The target was a DUF302 domain-containing protein.

Target sequence: MTGPDAGAQPGYAIAVTVDRPFAQVLSATRDALAAEGFGVLTEIDMQATLKAKIGADIAPQVILGACRPPLAHAALLAEPSIGLLLPCNVVVRSVAGDRTRVETIDPAIMVSVTDNPDLQAVATEARARLTSALGSLTQSPPTP

Starting binder: NDPLTPEETARRRRDNQQLLAQIQGQMVMVREAIARRKRRLAAGREGNMGEIARQVKDLEEWLPRLKEEEALTQKAAAALN

Co-folded model of the target and the binder:
Amino acid sequence: MTGPDAGAQPGYAIAVTVDRPFAQVLSATRDALAAEGFGVLTEIDMQATLKAKIGADIAPQVILGACRPPLAHAALLAEPSIGLLLPCNVVVRSVAGDRTRVETIDPAIMVSVTDNPDLQAVATEARARLTSALGSLTQSPPTP
Amino acid sequence: NDPLTPEETARRRRDNQQLLAQIQGQMVMVREAIARRKRRLAAGREGNMGEIARQVKDLEEWLPRLKEEEALTQKAAAALN
């Protein structure tokens, strides 16, 4: 394991846990994804939806469907069925008061679940960009 | 808070259904990938058996997370109908 040491990081995922409030981390995650060229195509606020509709209480959790169009296009050309793995879902969730976890599926898994080595270049770049985005959440952003 | 507009409700419904379909498709793909790897382990003809076993472990750890996400997404989708 060469990534962050914060808690368990499953082999299928890239994750960071930071000692910052949920809303701050959610905002920083959007900015970090945008800086790596990902647009957010979908956003599901799971806490708000369940609370508003059935009164259930869960900890704050938002799922961002992140897409970098050149990578998505290359992936679809290499493996038309890859659409089942797109967009890249980035989950931001509160794990304790001012502790927030951001996690996503390691794109290397695209090759392993399809057994298609033509996805290797796309998976490698996606992994590098998502690792950079999530890694930036453990640092202070530069002052403009 | 204010009720959702019809357009916003429709968008949230579409997003939830898309996510649910994605999760369910991923579960199928992962189960198939596990099965293929277990057949390779049983055959015992490859020099990378330790790595194949590790990949099975990673995929088997992912399935219960996908089931949790499926259940949560199904609950949210039902709430939007």

None of these binders was made or assayed; all structures and effects on binding are computed predictions.

The first candidate put tyrosine in place of Glu61, which lay on the binder's second helix against the target's Tyr12. Predicted affinity was lower, and the starting design remained the incumbent, the best design so far. The model could not place the variant reliably, so no contacts were available to explain the loss.

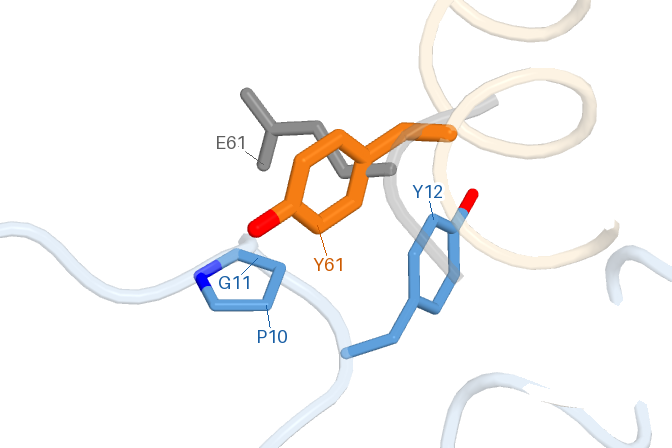
Tyrosine in place of Glu61, with the old side chain gray, the new one orange, and target residues Pro10, Gly11 and Tyr12 blue. Each close-up shows one of several predicted models, with close polar atoms joined by dashes; a bond that most other predictions lack is treated as absent in the text.

The next candidate combined alanine in place of Asp15, lysine in place of Arg36 and phenylalanine in place of Trp62. Asp15 had grazed the target strand from Thr42 to Ile44. Arg36 had hydrogen-bonded to the backbone of target Val113 and formed a salt bridge with Asp115, while Trp62 had rested on the target's Tyr12, Ile105 and Ile109. By the model, this candidate was far less likely to bind. It had no dependable pose. A smaller ring may have covered the hydrophobic patch less well, but the substitutions could not be judged separately.

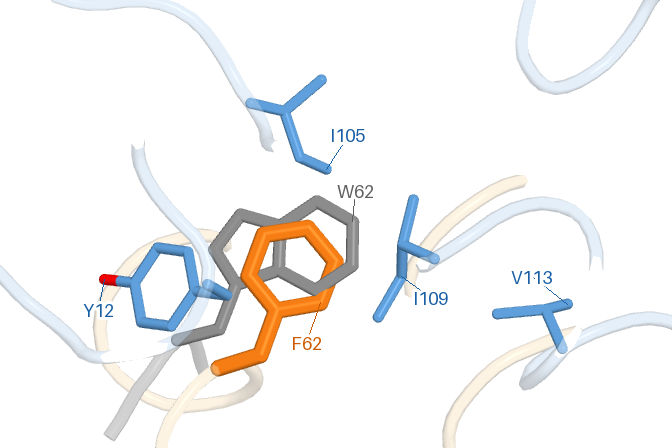
Phenylalanine in place of Trp62, beside target Tyr12, Ile105, Ile109 and Val113.

Isoleucine in place of Leu19 altered a first-helix residue that leaned on the target's Ile44. The substitution was expected to hurt, and the binder's position became uncertain. Isoleucine is the same size as leucine but branches closer to the backbone, which may have suited the helix or the local packing less well.

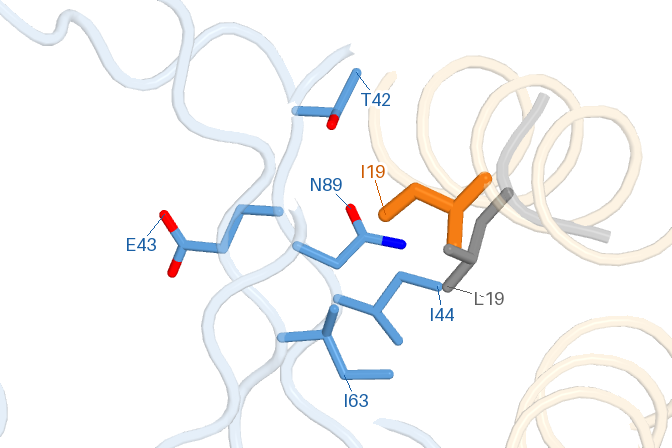
Isoleucine in place of Leu19, near target Thr42, Ile44, Ile63 and Asn89.

Another candidate carried phenylalanine in place of Gln22, valine in place of Ala33 and aspartate in place of Lys75. Gln22 had touched target Leu84 and hydrogen-bonded to Asn89 and the backbone of Leu86 and Pro87. Ala33 had sat against target Val113, and Lys75 against target Leu50. The combination was predicted to be very harmful, and no trustworthy complex emerged. A phenyl ring cannot replace the hydrogen bonds of an amide, which was one plausible cause among the changes.

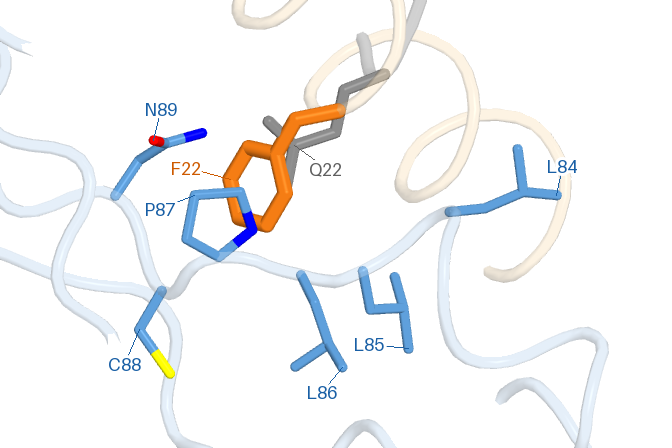
Phenylalanine in place of Gln22, overlaid on the incumbent's pose beside target residues Leu84 through Asn89.

Lysine in place of Leu4 came with glutamate in place of Ala33 and lysine in place of Arg36. Leu4, in the binder's opening loop, had only brushed target Lys53, while Ala33 had met target Val113 and Arg36 had held both Val113 and Asp115. Predicted affinity was much lower. The model settled on no clear arrangement. Glutamate may have been poorly accommodated against a nonpolar valine and near an aspartate, though its effect was not isolated.

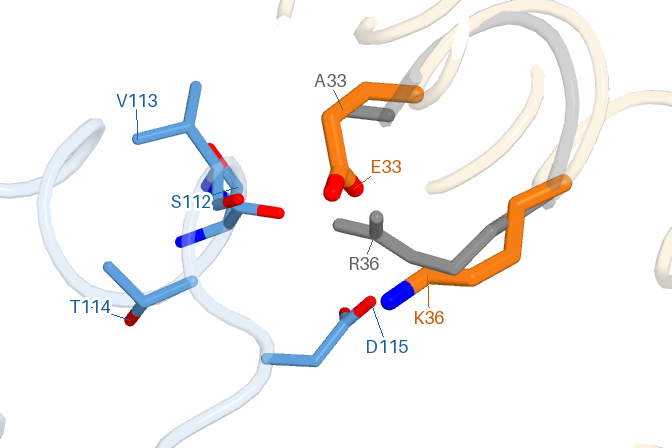
Glutamate in place of Ala33 and lysine in place of Arg36, overlaid on the incumbent's pose near target Ser112 through Asp115.

Aspartate in place of Gly47 changed a binder loop residue that had no lasting contact with the target. It was predicted to be harmless, though no improvement, and was not kept. The aspartate also stayed clear of the target, which probably explained the indifference.

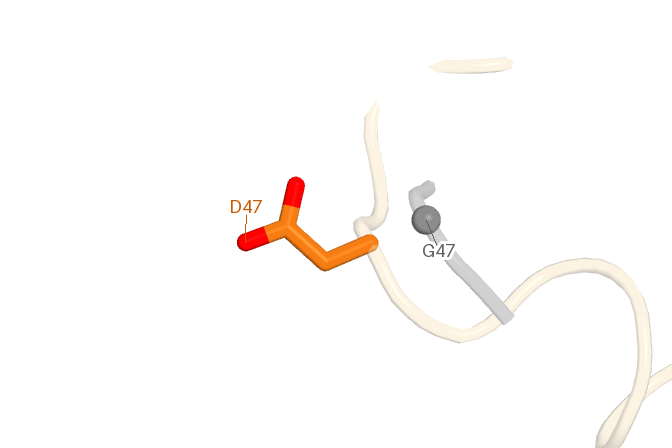
Aspartate in place of Gly47, with no target residue near enough to draw.

Next came lysine in place of Arg37. This first-helix arginine had pressed against target Ser112, hydrogen-bonded to its backbone and paired with Asp115. The candidate was far more likely to bind, by the model, and became the incumbent. Lysine kept the hydrogen bond and salt bridge but no longer packed against the serine. Binder Gln55 took up that packing, and binder Arg40 gained a salt bridge to target Asp115. The slimmer cation may have let both helices settle better around this part of the target.

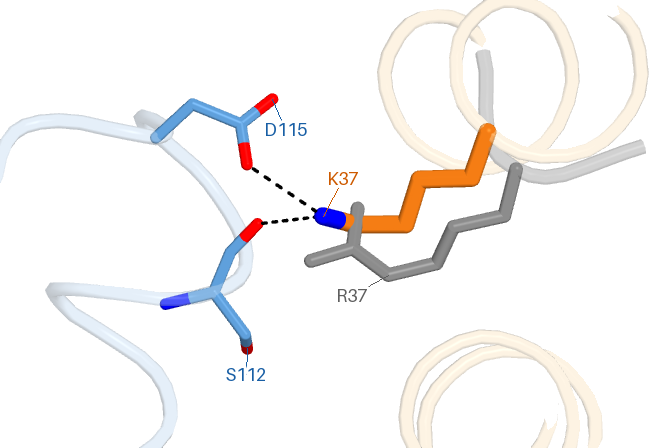
Lysine in place of Arg37, with target Ser112 and Asp115.

Valine in place of Arg40 then replaced the residue that had just paired with target Asp115. Predicted affinity was about the same, and the incumbent stood. Valine made no persistent contact with the target, so that salt bridge seemed dispensable, perhaps because the binder's Arg36 and Lys37 already engaged the aspartate.

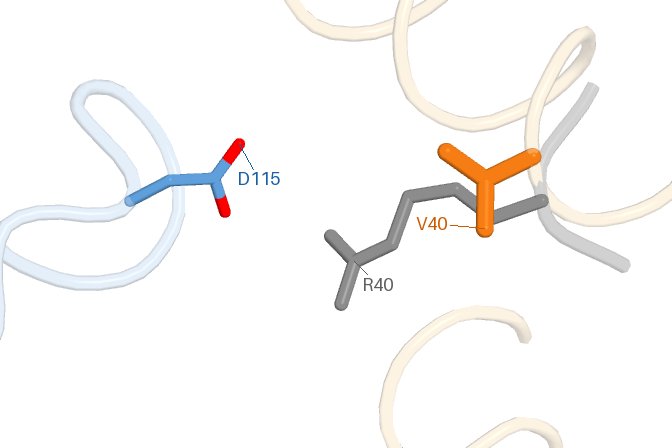
Valine in place of Arg40, with target Asp115.

The following candidate had phenylalanine in place of Leu4, the loop residue that skimmed target Lys53. This was expected to help, and it was carried forward. The ring lay across Ala48, Thr49, Ala52 and Lys53 on a target helix, although binder Arg12 lost a hydrogen bond to Thr49. Small side chains such as alanine leave a shallow surface on a helix, and a broad aromatic face probably covered it better than leucine had.

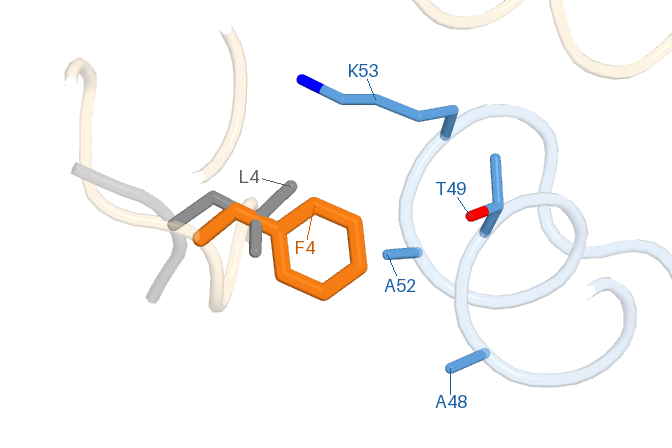
Phenylalanine in place of Leu4, with target Ala48, Thr49, Ala52 and Lys53.

Tryptophan in place of Phe4 was tried together with leucine in place of Asp15 and methionine in place of Glu69. Phe4 had covered that helical patch, Asp15 by now rested on target Thr42 and Ile44, and Glu69 had no regular partner on the target. Predicted affinity was higher, and all three substitutions entered the incumbent. Trp4 and Leu15 touched the same residues as their predecessors, while Met69 reached target Ile63. Exchanging carboxylates for nonpolar side chains beside the target's isoleucines plausibly improved packing, but this candidate alone could not apportion the credit.

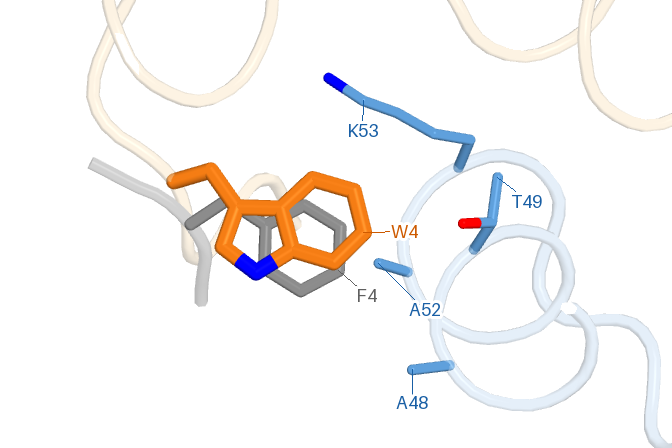
Tryptophan in place of Phe4, with target Ala48, Thr49, Ala52 and Lys53.

Phenylalanine in place of Trp4 reversed one of those substitutions, at the contact with target Ala48, Thr49, Ala52 and Lys53. By the model, the candidate was about as likely to bind, and Trp4 stayed. Phenylalanine covered the same residues, and binder Arg12 regained its hydrogen bond to target Thr49. Either ring apparently served, which pointed to Leu15, Met69 or both as the source of the preceding gain.

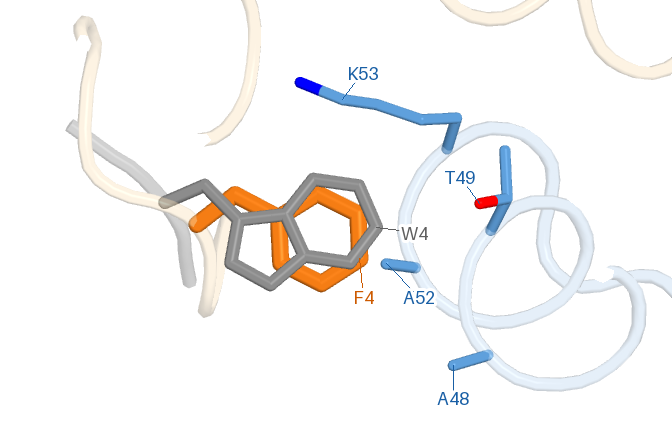
Phenylalanine in place of Trp4, with target Ala48, Thr49, Ala52 and Lys53.

Lysine in place of Asn16 changed a first-helix residue in faint contact with target Ile44 and Met46. The substitution was predicted to be harmful and was dropped. Lysine lay against target Ile44 and Thr49, and the binder's Leu59 and Lys75 picked up target Ile109 and Ile54, respectively. In the opening loop, however, Asp2 lost its salt bridge to target Lys53, Pro3 left target Ala52, and Trp4 left target Ala48. The longer, charged side chain may have displaced the loop at a cost the new contacts did not repay.

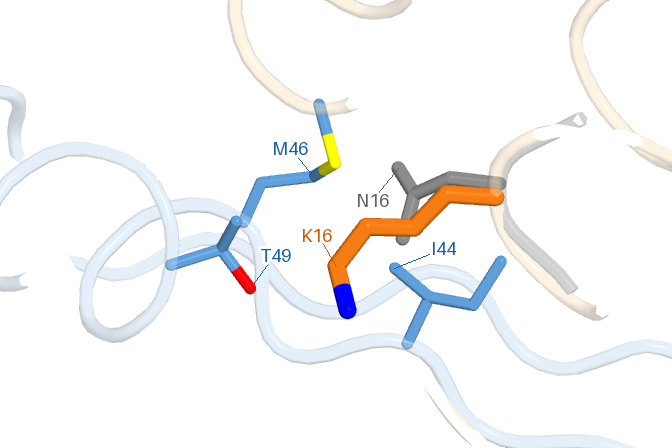
Lysine in place of Asn16, with target Ile44, Met46 and Thr49.

Lysine in place of Arg36 was then tried alone, at the residue that held the backbone of target Val113 and the charge of Asp115. Predicted affinity was essentially unchanged, and arginine was retained. Lysine lost the hydrogen bond and scarcely reached Asp115, so the binder's Lys37 and Arg40 probably sufficed. This cast suspicion on the other substitutions in the earlier Lys36 candidates, although those had been built on a different incumbent.

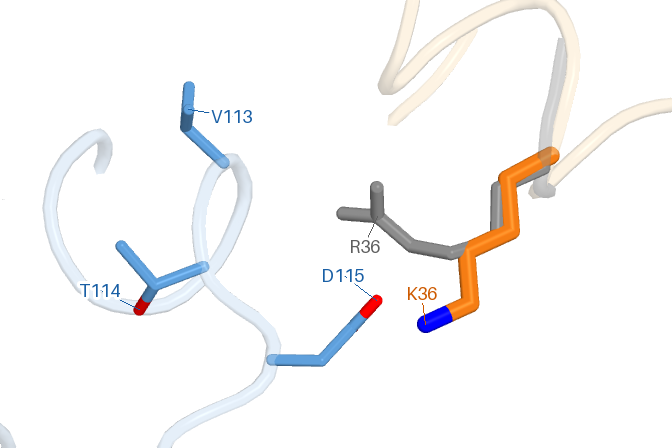
Lysine in place of Arg36, with target Val113, Thr114 and Asp115.

One candidate joined tryptophan in place of Arg36, glutamate in place of Lys37 and isoleucine in place of Leu72. The two basic residues had paired with target Asp115 and bonded to the backbone at Val113 and Ser112, while Leu72 had leaned on target Met46. The set was expected to hurt badly, and it yielded no reliable pose. Removing positive charges and adding a negative one beside Asp115 probably caused repulsion, though the isoleucine could also have contributed.

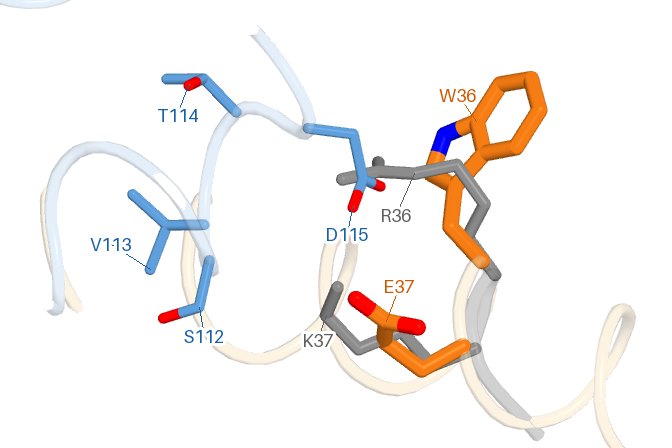
Tryptophan in place of Arg36 and glutamate in place of Lys37, overlaid on the incumbent's pose near target Ser112 through Asp115.

Leucine in place of Gln26 was accompanied by phenylalanine in place of Leu72 and threonine in place of Lys75. Gln26 had touched target Leu84 and Leu85 and hydrogen-bonded to the Leu84 backbone; Leu72 and Lys75 had met target Met46 and Leu50, respectively. This candidate was less likely to bind, by the model. Leu26 touched target Leu85 and Ile109, Phe72 spread over target Met46, Leu50, Ile58 and Gln61, and Thr75 hardly reached Leu50. Binder Gln22 shifted a backbone hydrogen bond from target Leu84 to Leu85. The binder's Asp58 and Leu59 gained target Tyr12, but its Met29 and Gln55 lost target Leu84 and Ser112, respectively. The loosened hold around Leu84 may have outweighed the added packing, with no single substitution clearly responsible.

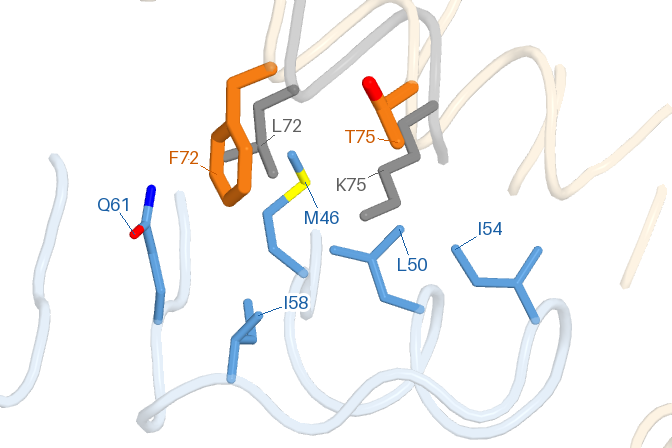
Phenylalanine in place of Leu72 and threonine in place of Lys75, with target Met46, Leu50, Ile54, Ile58 and Gln61.

Another combination had tryptophan in place of Arg36, methionine in place of Arg65 and tryptophan in place of Lys75. Arg36 had engaged target Val113 and Asp115, and Lys75 had lain along target Leu50. Arg65 had touched target Tyr12 and formed a salt bridge with Glu103, close to the like charge of the target's Arg93. Predicted affinity was far lower, and the binding geometry was left unresolved. Losing the Glu103 pairing or crowding the interface with bulky rings could each have been to blame.

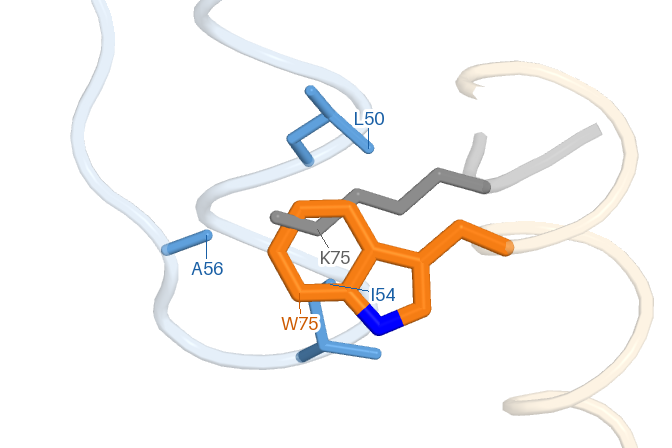
Tryptophan in place of Lys75, with target Leu50, Ile54 and Ala56.

Lysine in place of Arg40 revisited a salt bridge to target Asp115. It was expected neither to help nor to hurt, and was not adopted. The bridge survived, but since valine had done about as well without it, this position appeared tolerant.

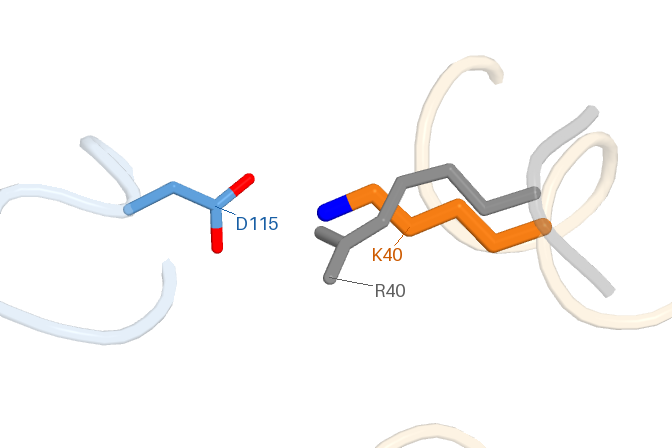
Lysine in place of Arg40, with target Asp115.

Alanine in place of Leu72, leucine in place of Lys75 and phenylalanine in place of Leu80 were tried together on the second helix. Leu72 had contacted target Met46, Lys75 target Leu50, and Leu80 target Thr49 and Lys53. The combination was predicted to be harmful, so the incumbent remained. Leu75 reached target Ile54 as well as Leu50, and Phe80 kept the old partners, but Ala72 only grazed Met46. Binder Leu59 gained target Ile109, while binder Met69 and Thr73 lost target Ile63 and Met46, respectively. Thinner packing around Met46 was a likely cause, although the alanine was never tried alone.

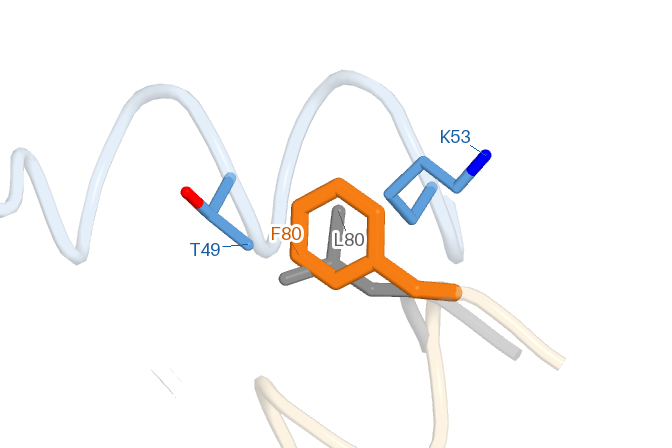
Phenylalanine in place of Leu80, with target Thr49 and Lys53.

The best design overall carried tryptophan in place of Leu4, leucine in place of Asp15, lysine in place of Arg37 and methionine in place of Glu69. Its predicted affinity was far higher than that of the start, and its interface was modelled with confidence.

Final binder: NDPWTPEETARRRRLNQQLLAQIQGQMVMVREAIARKKRRLAAGREGNMGEIARQVKDLEEWLPRLKEMEALTQKAAAALN

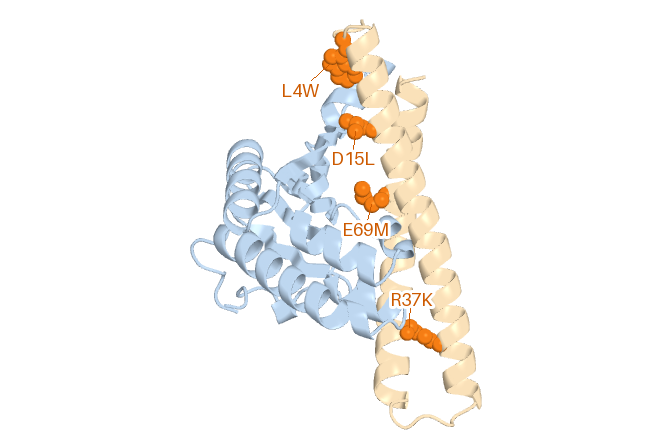
The whole final complex, with the target pale blue, the binder pale orange and the side chains that differ from the start shown as orange spheres.

For this target, the predictions favored a largely nonpolar binder face with carefully placed polar groups. At binder position 4 they favored an aromatic ring, phenylalanine or tryptophan, over the target helix from Ala48 to Lys53. Against the target strands bearing Ile44 and Ile63, they preferred leucine to isoleucine at binder position 19, and favored nonpolar side chains at 15 and 69, judged as a pair. Near target Ser112 and Asp115, lysine at binder position 37 gave the largest predicted gain, whereas 36 accepted lysine and 40 accepted lysine or valine.

With less certainty, because the evidence came from combined substitutions, the predictions favored keeping the binder's Gln22 and Gln26 for backbone hydrogen bonds, Trp62 and Leu72 for hydrophobic cover, a small residue at 33, Arg65 opposite target Glu103, and Lys75 along target Leu50. They disfavored tyrosine at binder position 61, lysine at 16, and combinations that put acidic side chains near target Val113 and Asp115. Candidates that gained contacts while loosening the binder's opening loop, or its hold on target Leu84 or Met46, had lower predicted affinity.